# Nanobody variants against ribosomal protein uL22

The site on large ribosomal subunit protein uL22 posed a problem of mixed chemistry. Its helices presented leucine, alanine, methionine and tyrosine alongside acidic residues and a lysine, so a binder had to cover nonpolar surface while leaving the nearby charges paired or in water.

Target sequence: MANGHRSQIKRERNAVKDTRPSAKLSYARVSVQKACFVLDAIRGKSLDEALAIVMYNPRYASSIIEKLLKSAAANAENNNGMDPSKLYVEECYANKGPTMKRVHPRAQGRAYRIEKRMSHITVVLNER

Starting nanobody: EVQLLESGGGEVQPGGSLRLSCAASGFTFSKHAMSWYRQAPGKQREWVSTIFRGGYASVAESVKGRFTISRDNAKNTLYLQMSSLRAEDTAVYYCAADRSESWFGTYPRDEDNRYWGQGTLVTVKP

The predicted pose of the binder on its target:
Amino acid sequence: MANGHRSQIKRERNAVKDTRPSAKLSYARVSVQKACFVLDAIRGKSLDEALAIVMYNPRYASSIIEKLLKSAAANAENNNGMDPSKLYVEECYANKGPTMKRVHPRAQGRAYRIEKRMSHITVVLNER
Amino acid sequence: EVQLLESGGGEVQPGGSLRLSCAASGFTFSKHAMSWYRQAPGKQREWVSTIFRGGYASVAESVKGRFTISRDNAKNTLYLQMSSLRAEDTAVYYCAADRSESWFGTYPRDEDNRYWGQGTLVTVKP
Repeated sequence: MANGHRSQIKRERNAVKDTRPSAKLSYARVSVQKACFVLDAIRGKSLDEALAIVMYNPRYASSIIEKLLKSAAANAENNNGMDPSKLYVEECYANKGPTMKRVHPRAQGRAYRIEKRMSHITVVLNER
Repeated sequence: EVQLLESGGGEVQPGGSLRLSCAASGFTFSKHAMSWYRQAPGKQREWVSTIFRGGYASVAESVKGRFTISRDNAKNTLYLQMSSLRAEDTAVYYCAADRSESWFGTYPRDEDNRYWGQGTLVTVKP
């Protein structure tokens, strides 16, 4: 079957889909730099350790990443049947999102420009 | 009905030790993350320590090395061992339980998502 070769390659690529439990938030209202500061602290840590770092850290980015960690862990338990005691942060990263530019009016006509940077944040868990 | 009953508070001299207890009922204690919070007069409530369902514990930097959280799942009891007490540790100490039975707890992290005890007063006399 001559057409089977290309179809087999596509099926093999699809079979290599990343099945690791993960969570992402698109258009997070935090800059890539601020997100990465927190993500660097949790990369490679056990789930419990990562949660302790973000749950009791006052940074705004930590509250966002806490929600992502909890969502990814729920996916791991519910969808993958994983043991939460063995989970760790295998990968995590932030990509630059759009910059939201707002103009604040001001007396005598001169406006201020305000930039609101956003990011797309992903966390990936696995069993260790 | 969920109940968290703190005990073990009292007056102590600087440098002294106390052990706080929190007896829990009305939920499956072993499936919940447990925390201690404190509120000094005129200040906002602040986090002291958390012990997760799996036994990992974290403490606030201000009490690191002096306070140790622990739990006894067989007795449905949470503990806070406090040592090297200082005047700034004077506060009402509250036991708190995460409302969720999930391994990692729930969000948001505010008091609306926790069961709270009534508190026990710790006074460190000058």

All structures and outcomes were computed, and none was measured experimentally. Numbering runs sequentially along each chain, with no antibody scheme, and both chains have a Y56.

1. The S58D, R109L variant was predicted to bind worse than the starting design. In CDR3, R109 had formed a salt bridge with target E66, lain against M55 and hydrogen-bonded to the backbone of V54 and M55, while S58 in CDR2 only grazed target A52. Leucine cannot make those polar bonds, but the variant had no reliable pose and neither change was tested alone.

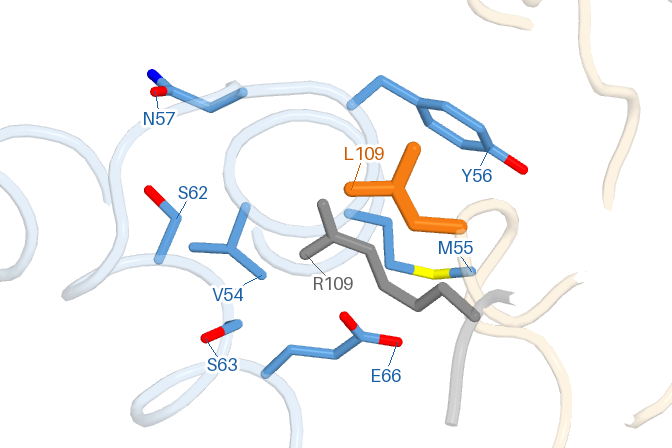
R109L laid onto the earlier pose near target V54, M55 and E66, with the old side chain gray, the new one orange and target residues blue. These views use one predicted model apiece and draw its polar contacts as dashes; the text counts only contacts that most of the models share.

2. With F52Y applied to the starting design, binding was expected to weaken. F52 in CDR2 had rested on target A52. The added hydroxyl may have been costly to bury against a methyl group, although the tyrosine could not be placed with confidence.

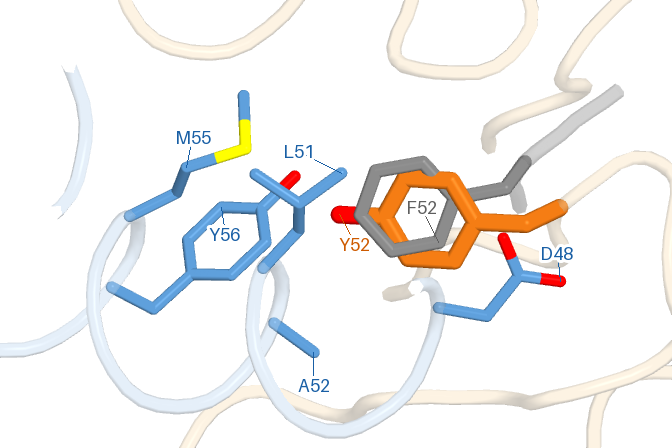
F52Y beside target L51, A52 and M55.

3. According to the model, Y56R with R109K decreased binding. Binder Y56 had covered target D48, E49 and A52. Arginine might seem suited to those acids, but it gave up the aromatic ring, while lysine at 109 kept the charge with less capacity for hydrogen bonding. With no dependable pose, either change could have been responsible.

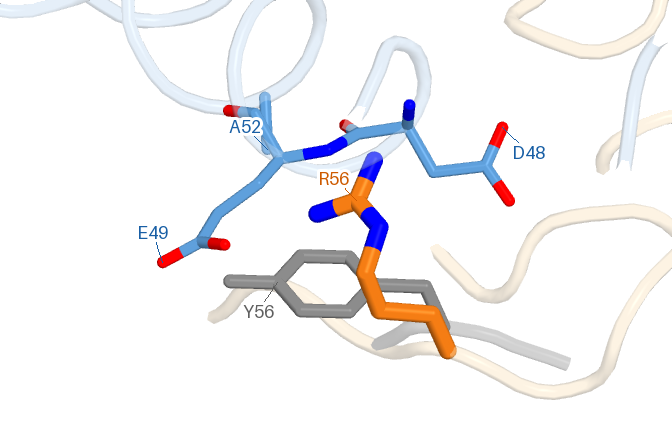
Binder Y56R laid onto the earlier pose by target D48, E49 and A52.

4. Variant W103Y behaved in the prediction much like the starting design, which was retained. W103 in CDR3 had hydrogen-bonded to target D48 and leaned on P84 and S85. Tyrosine also combines a ring with a hydrogen-bond donor and may have served similarly, though its placement was uncertain.

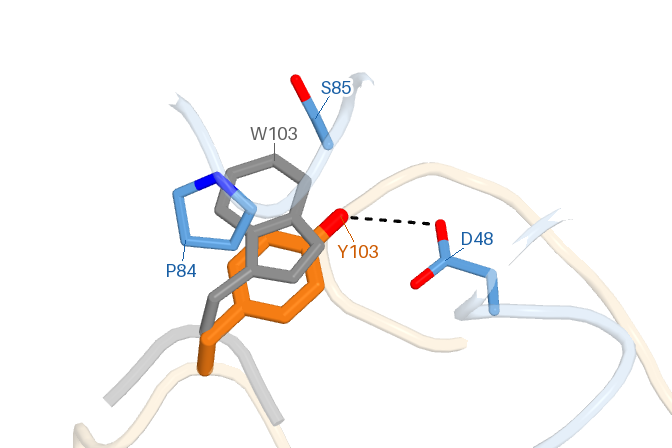
W103Y with target D48, P84 and S85.

5. F52L was classed as reducing predicted affinity, and no clear pose emerged. Leucine kept the position facing target A52 nonpolar but replaced a flat ring with a smaller, branched group. Taken with F52Y, this suggested that both shape and polarity mattered there.

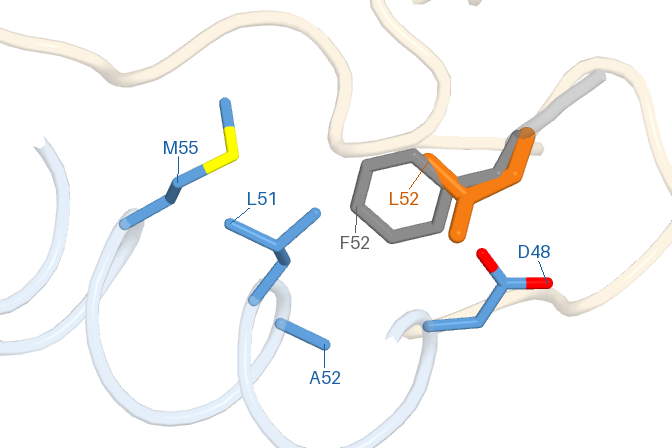
F52L laid onto the earlier pose near target L51, A52 and M55.

6. For F52M with S58K, the computed verdict was detrimental. Both binder positions had faced target A52, S58 only marginally. Flexible methionine may have been a poor substitute for the ring, but the pose was unresolved and the lysine's share of the loss unknown.

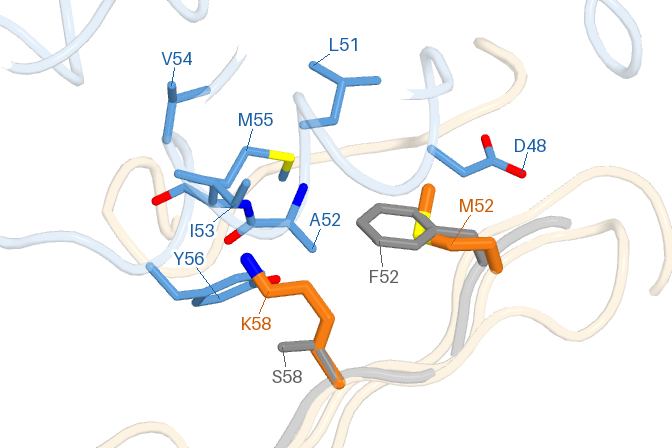
F52M and S58K laid onto the earlier pose around target A52, M55 and Y56.

7. When F52Y and W103V were applied together, the modelled interaction weakened and gave no trustworthy pose. F52Y had already been unfavorable alone. Valine may have added to the cost, since it lacks both the donor that W103 offered target D48 and the broad face it laid on P84.

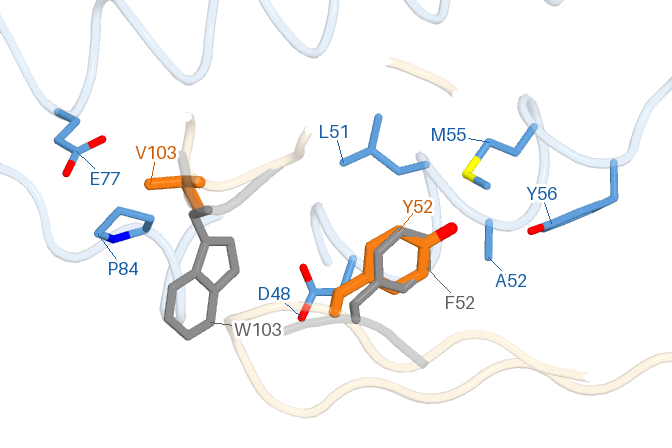
F52Y and W103V with target D48, A52 and P84.

8. In the structural model, F104V left binding about the same, and it was not kept. F104 in CDR3 had lain against target K70, A73 and A74, whereas valine only brushed S71 in a shifted pose. Binder W103 lost its bond to target D48 and its contact with S85. In apparent compensation, binder F52 reached target D48, and binder R53 formed a salt bridge with target E77 and met P84.

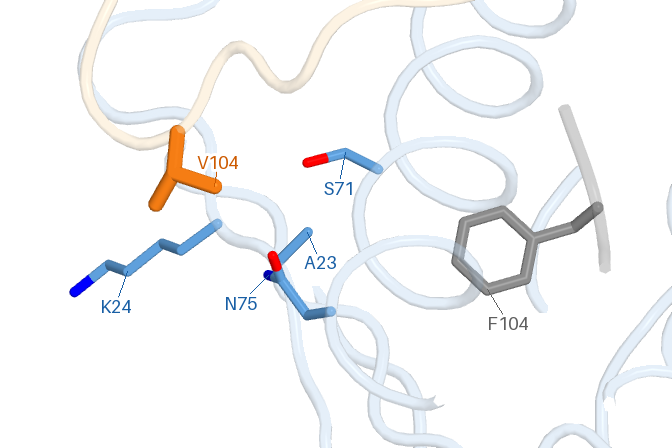
F104V near target S71 and N75, with the old binder laid onto the new pose.

9. The variant combining F52L and F104W was modelled as a poorer binder than the start. It shrank the side chain facing target A52 and enlarged the one facing K70, A73 and A74, and no firm pose resulted. Since F52L alone had been unfavorable, the pair said little about the tryptophan.

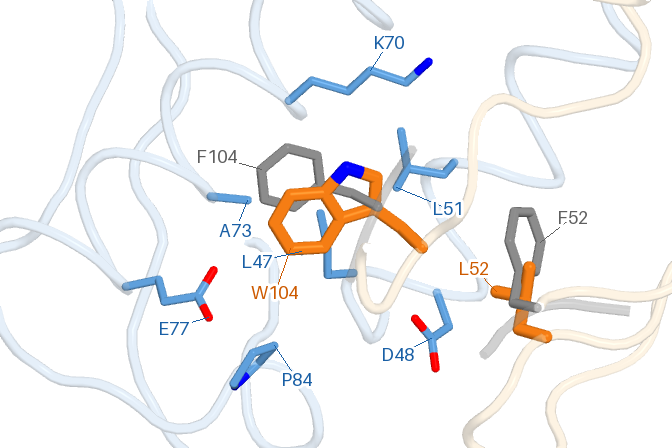
F104W and F52L with target L47, L51, K70 and A73.

10. W103L was predicted to be affinity-reducing. Leucine could not reproduce the hydrogen bond to target D48 and offered no ring to P84. Its position was uncertain, but the contrast with tyrosine suggested that the starting design preferred a polar aromatic here.

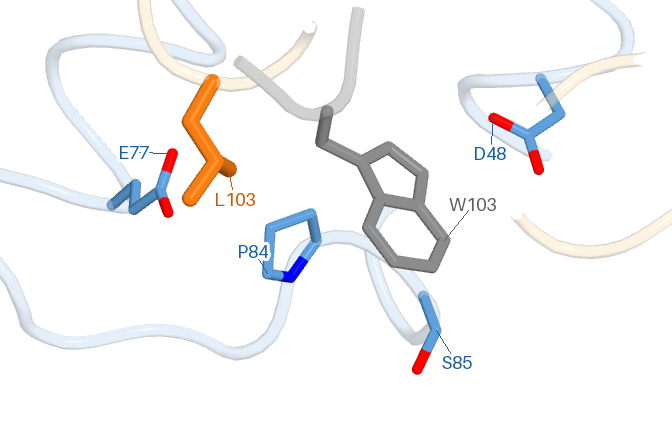
W103L laid onto the earlier pose by target D48, P84 and S85.

11. Y107G with R109E was computed to be beneficial, and this became the best design so far. Binder Y107 had rested on target K70, while glycine only skimmed target M55 and Y56. Binder E109 held no steady contact, giving up the arginine's salt bridge and backbone bonds. Binder F52, however, gained contact with target D48 and Y56. The loop may have settled differently, helped by glycine's flexibility or the reversed charge, but neither change could be credited alone.

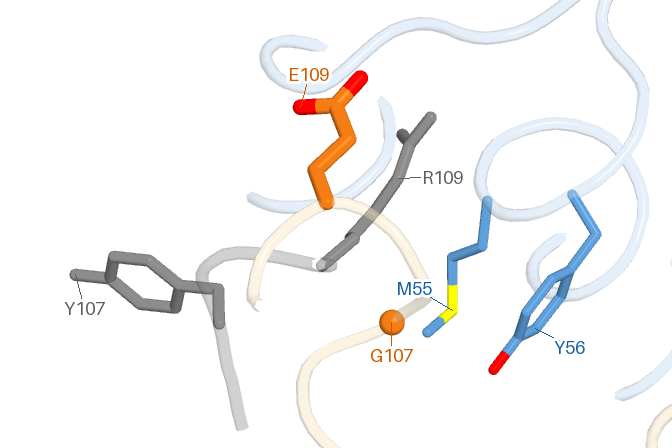
Y107G and R109E near target M55 and Y56, with the old binder laid onto the new pose.

12. With F52T and Y56F applied to that new design, binding was expected to weaken sharply. Binder F52 had by now nestled among target D48, L51, A52 and Y56, a surface threonine was probably too small to cover. Binder Y56 also lost its hydroxyl near target D48 and E49. No reliable pose helped to separate the effects.

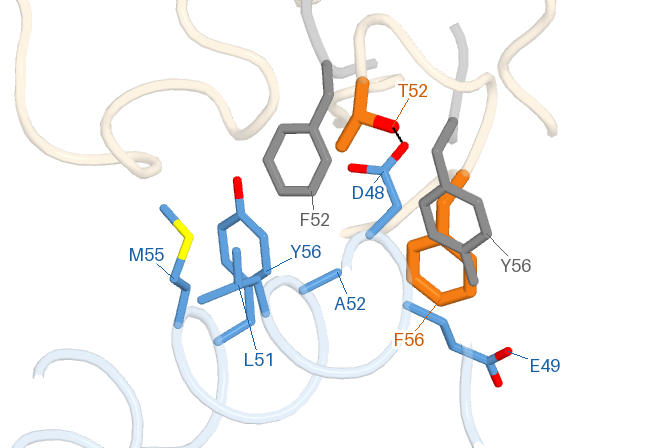
Binder F52T and Y56F with target D48, E49, A52 and Y56.

13. According to the model, P108Y greatly decreased binding. P108 in CDR3 had sat against target M55 and Y56. Proline restrains a loop and supplies a compact nonpolar surface, so tyrosine, which could not be placed reliably, may have crowded the site or altered the loop.

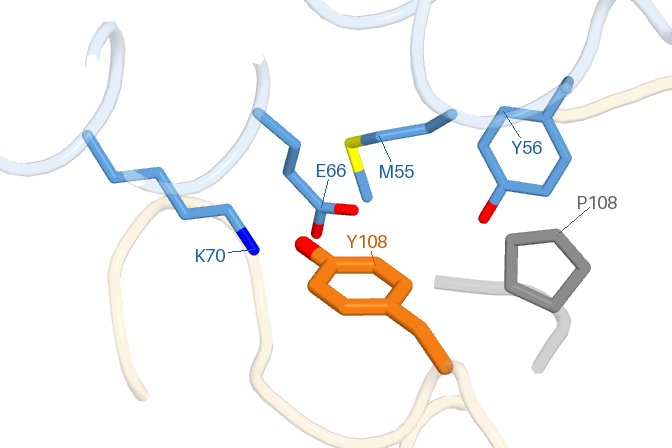
P108Y laid onto the earlier pose by target M55 and Y56.

14. Variant F104W behaved as a much improved binder in the prediction and was carried forward. In the best design so far, F104 had touched target L47, D48 and L51. Tryptophan kept the leucine contacts, extended to target K70, A73 and P84, and hydrogen-bonded to D48. Its larger ring and NH donor probably suited this nonpolar patch with an acidic edge. The backbone of binder T106 also bonded to target Y56, while binder F52 lost contact with target L51.

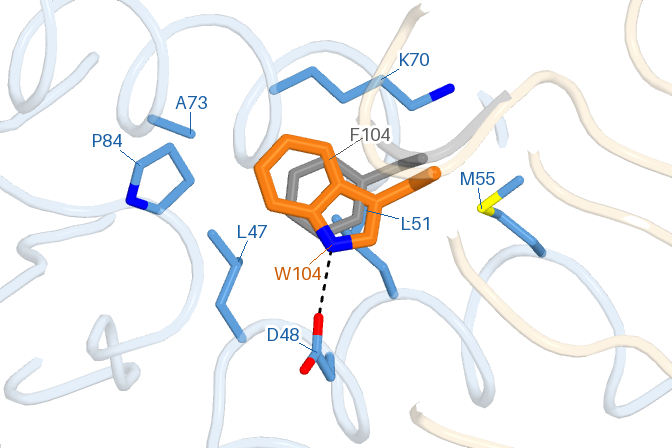
F104W among target L47, D48, L51, K70, A73 and P84.

15. S58K with T106V was classed as strongly reducing predicted affinity. Lysine made fuller contact than serine had, lying against target A52 and Y56. However, binder position 106 lost its backbone bond to target Y56, the valine barely reached target M55 and K70, and binder W104 lost its bond to target D48. A disturbed CDR3 was a plausible cause, though either change could have produced it.

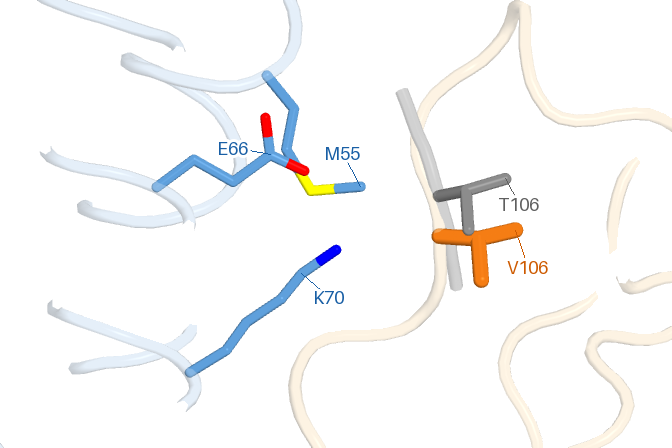
T106V near target M55, E66 and K70.

16. The computed verdict on R114Y was beneficial, and the change was kept. R114 in CDR3 had made no lasting contact, whereas tyrosine hydrogen-bonded to target Y56. Binder P108 gained contact with target M55, while W104 lost contact with target K70 and T106 lost its backbone bond to target Y56. The gain could have come from the new contacts or from removing an unneeded positive charge.

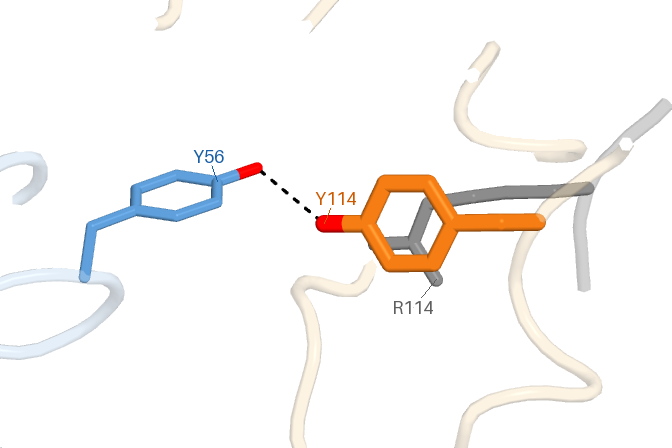
R114Y beside target Y56.

17. With Y114L applied, binding was expected to stay about the same, so tyrosine remained. Leucine made no stable contact in place of the bond to target Y56, and binder W103 and P108 lost their respective contacts with target P84 and M55. That bond therefore seemed dispensable, and replacing arginine with a bulky, uncharged residue better explained both results at 114.

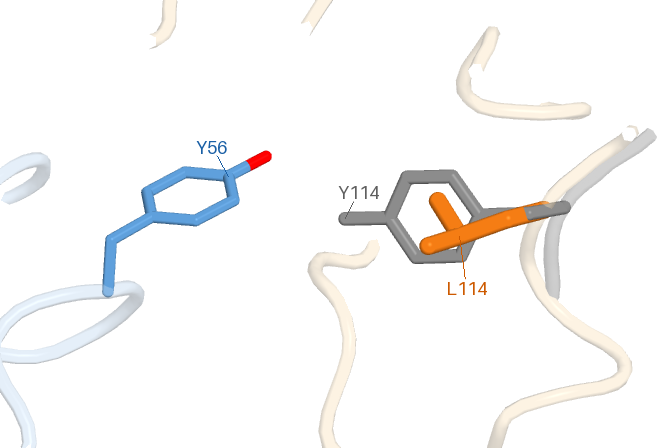
Y114L beside target Y56.

18. In the structural model, D98I decreased binding severely. D98 in CDR3 had only grazed target Y56, and isoleucine held no steady contact. Target Y56 exchanged its hydrogen bond with binder Y114 for one with T50. Binder P108 lost target M55, while binder W104 gained packing against target D48. These contacts did not explain so large a loss; the aspartate may have supported the loop's shape.

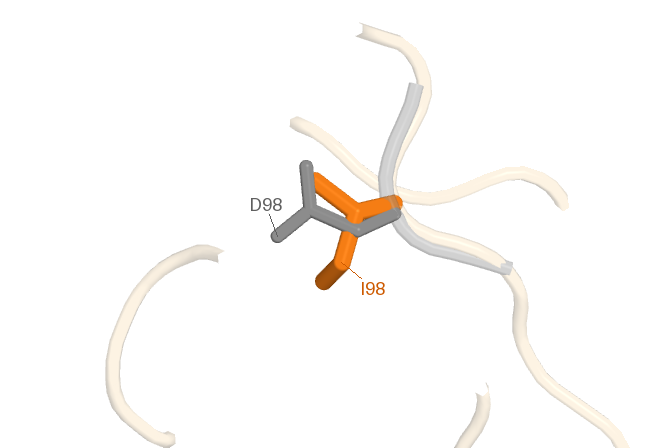
D98I with the old binder laid onto the new pose and no target residue close enough to draw.

The best design overall was design 16, carrying F104W, Y107G, R109E and R114Y. It was predicted to bind far better than the start, with a confidently modelled interface.

Final sequence: EVQLLESGGGEVQPGGSLRLSCAASGFTFSKHAMSWYRQAPGKQREWVSTIFRGGYASVAESVKGRFTISRDNAKNTLYLQMSSLRAEDTAVYYCAADRSESWWGTGPEDEDNYYWGQGTLVTVKP

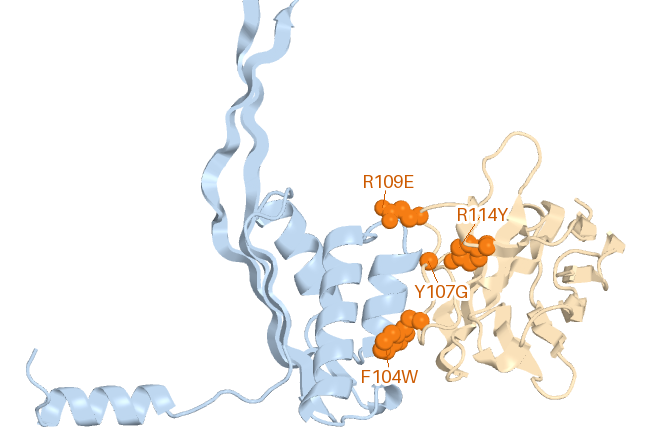
The final complex, with the target pale blue, the binder pale orange and the side chains changed from the start as orange spheres.

The predictions favored aromatic cover of the target's helices, with hydrogen bonds at the margins. In CDR3, that meant tryptophan at 104, spanning target L47, L51, A73 and P84 and bonding to D48, beside a polar aromatic at 103. In CDR2, it meant phenylalanine at 52 over target D48, A52 and Y56, with binder Y56 against target D48 and E49. Target Y56 was further surrounded by binder W47, T50, a compact P108 and Y114, where leucine did about as well. Binder G107 and E109 were favored as a pair, and in the final model E109 bonded to target S63 and the backbone of binder G105 to target K70. The predictions argued against replacing binder F52, and against leucine at 103, tyrosine at 108, K58 combined with V106, and isoleucine in place of D98, however little that aspartate touched the target.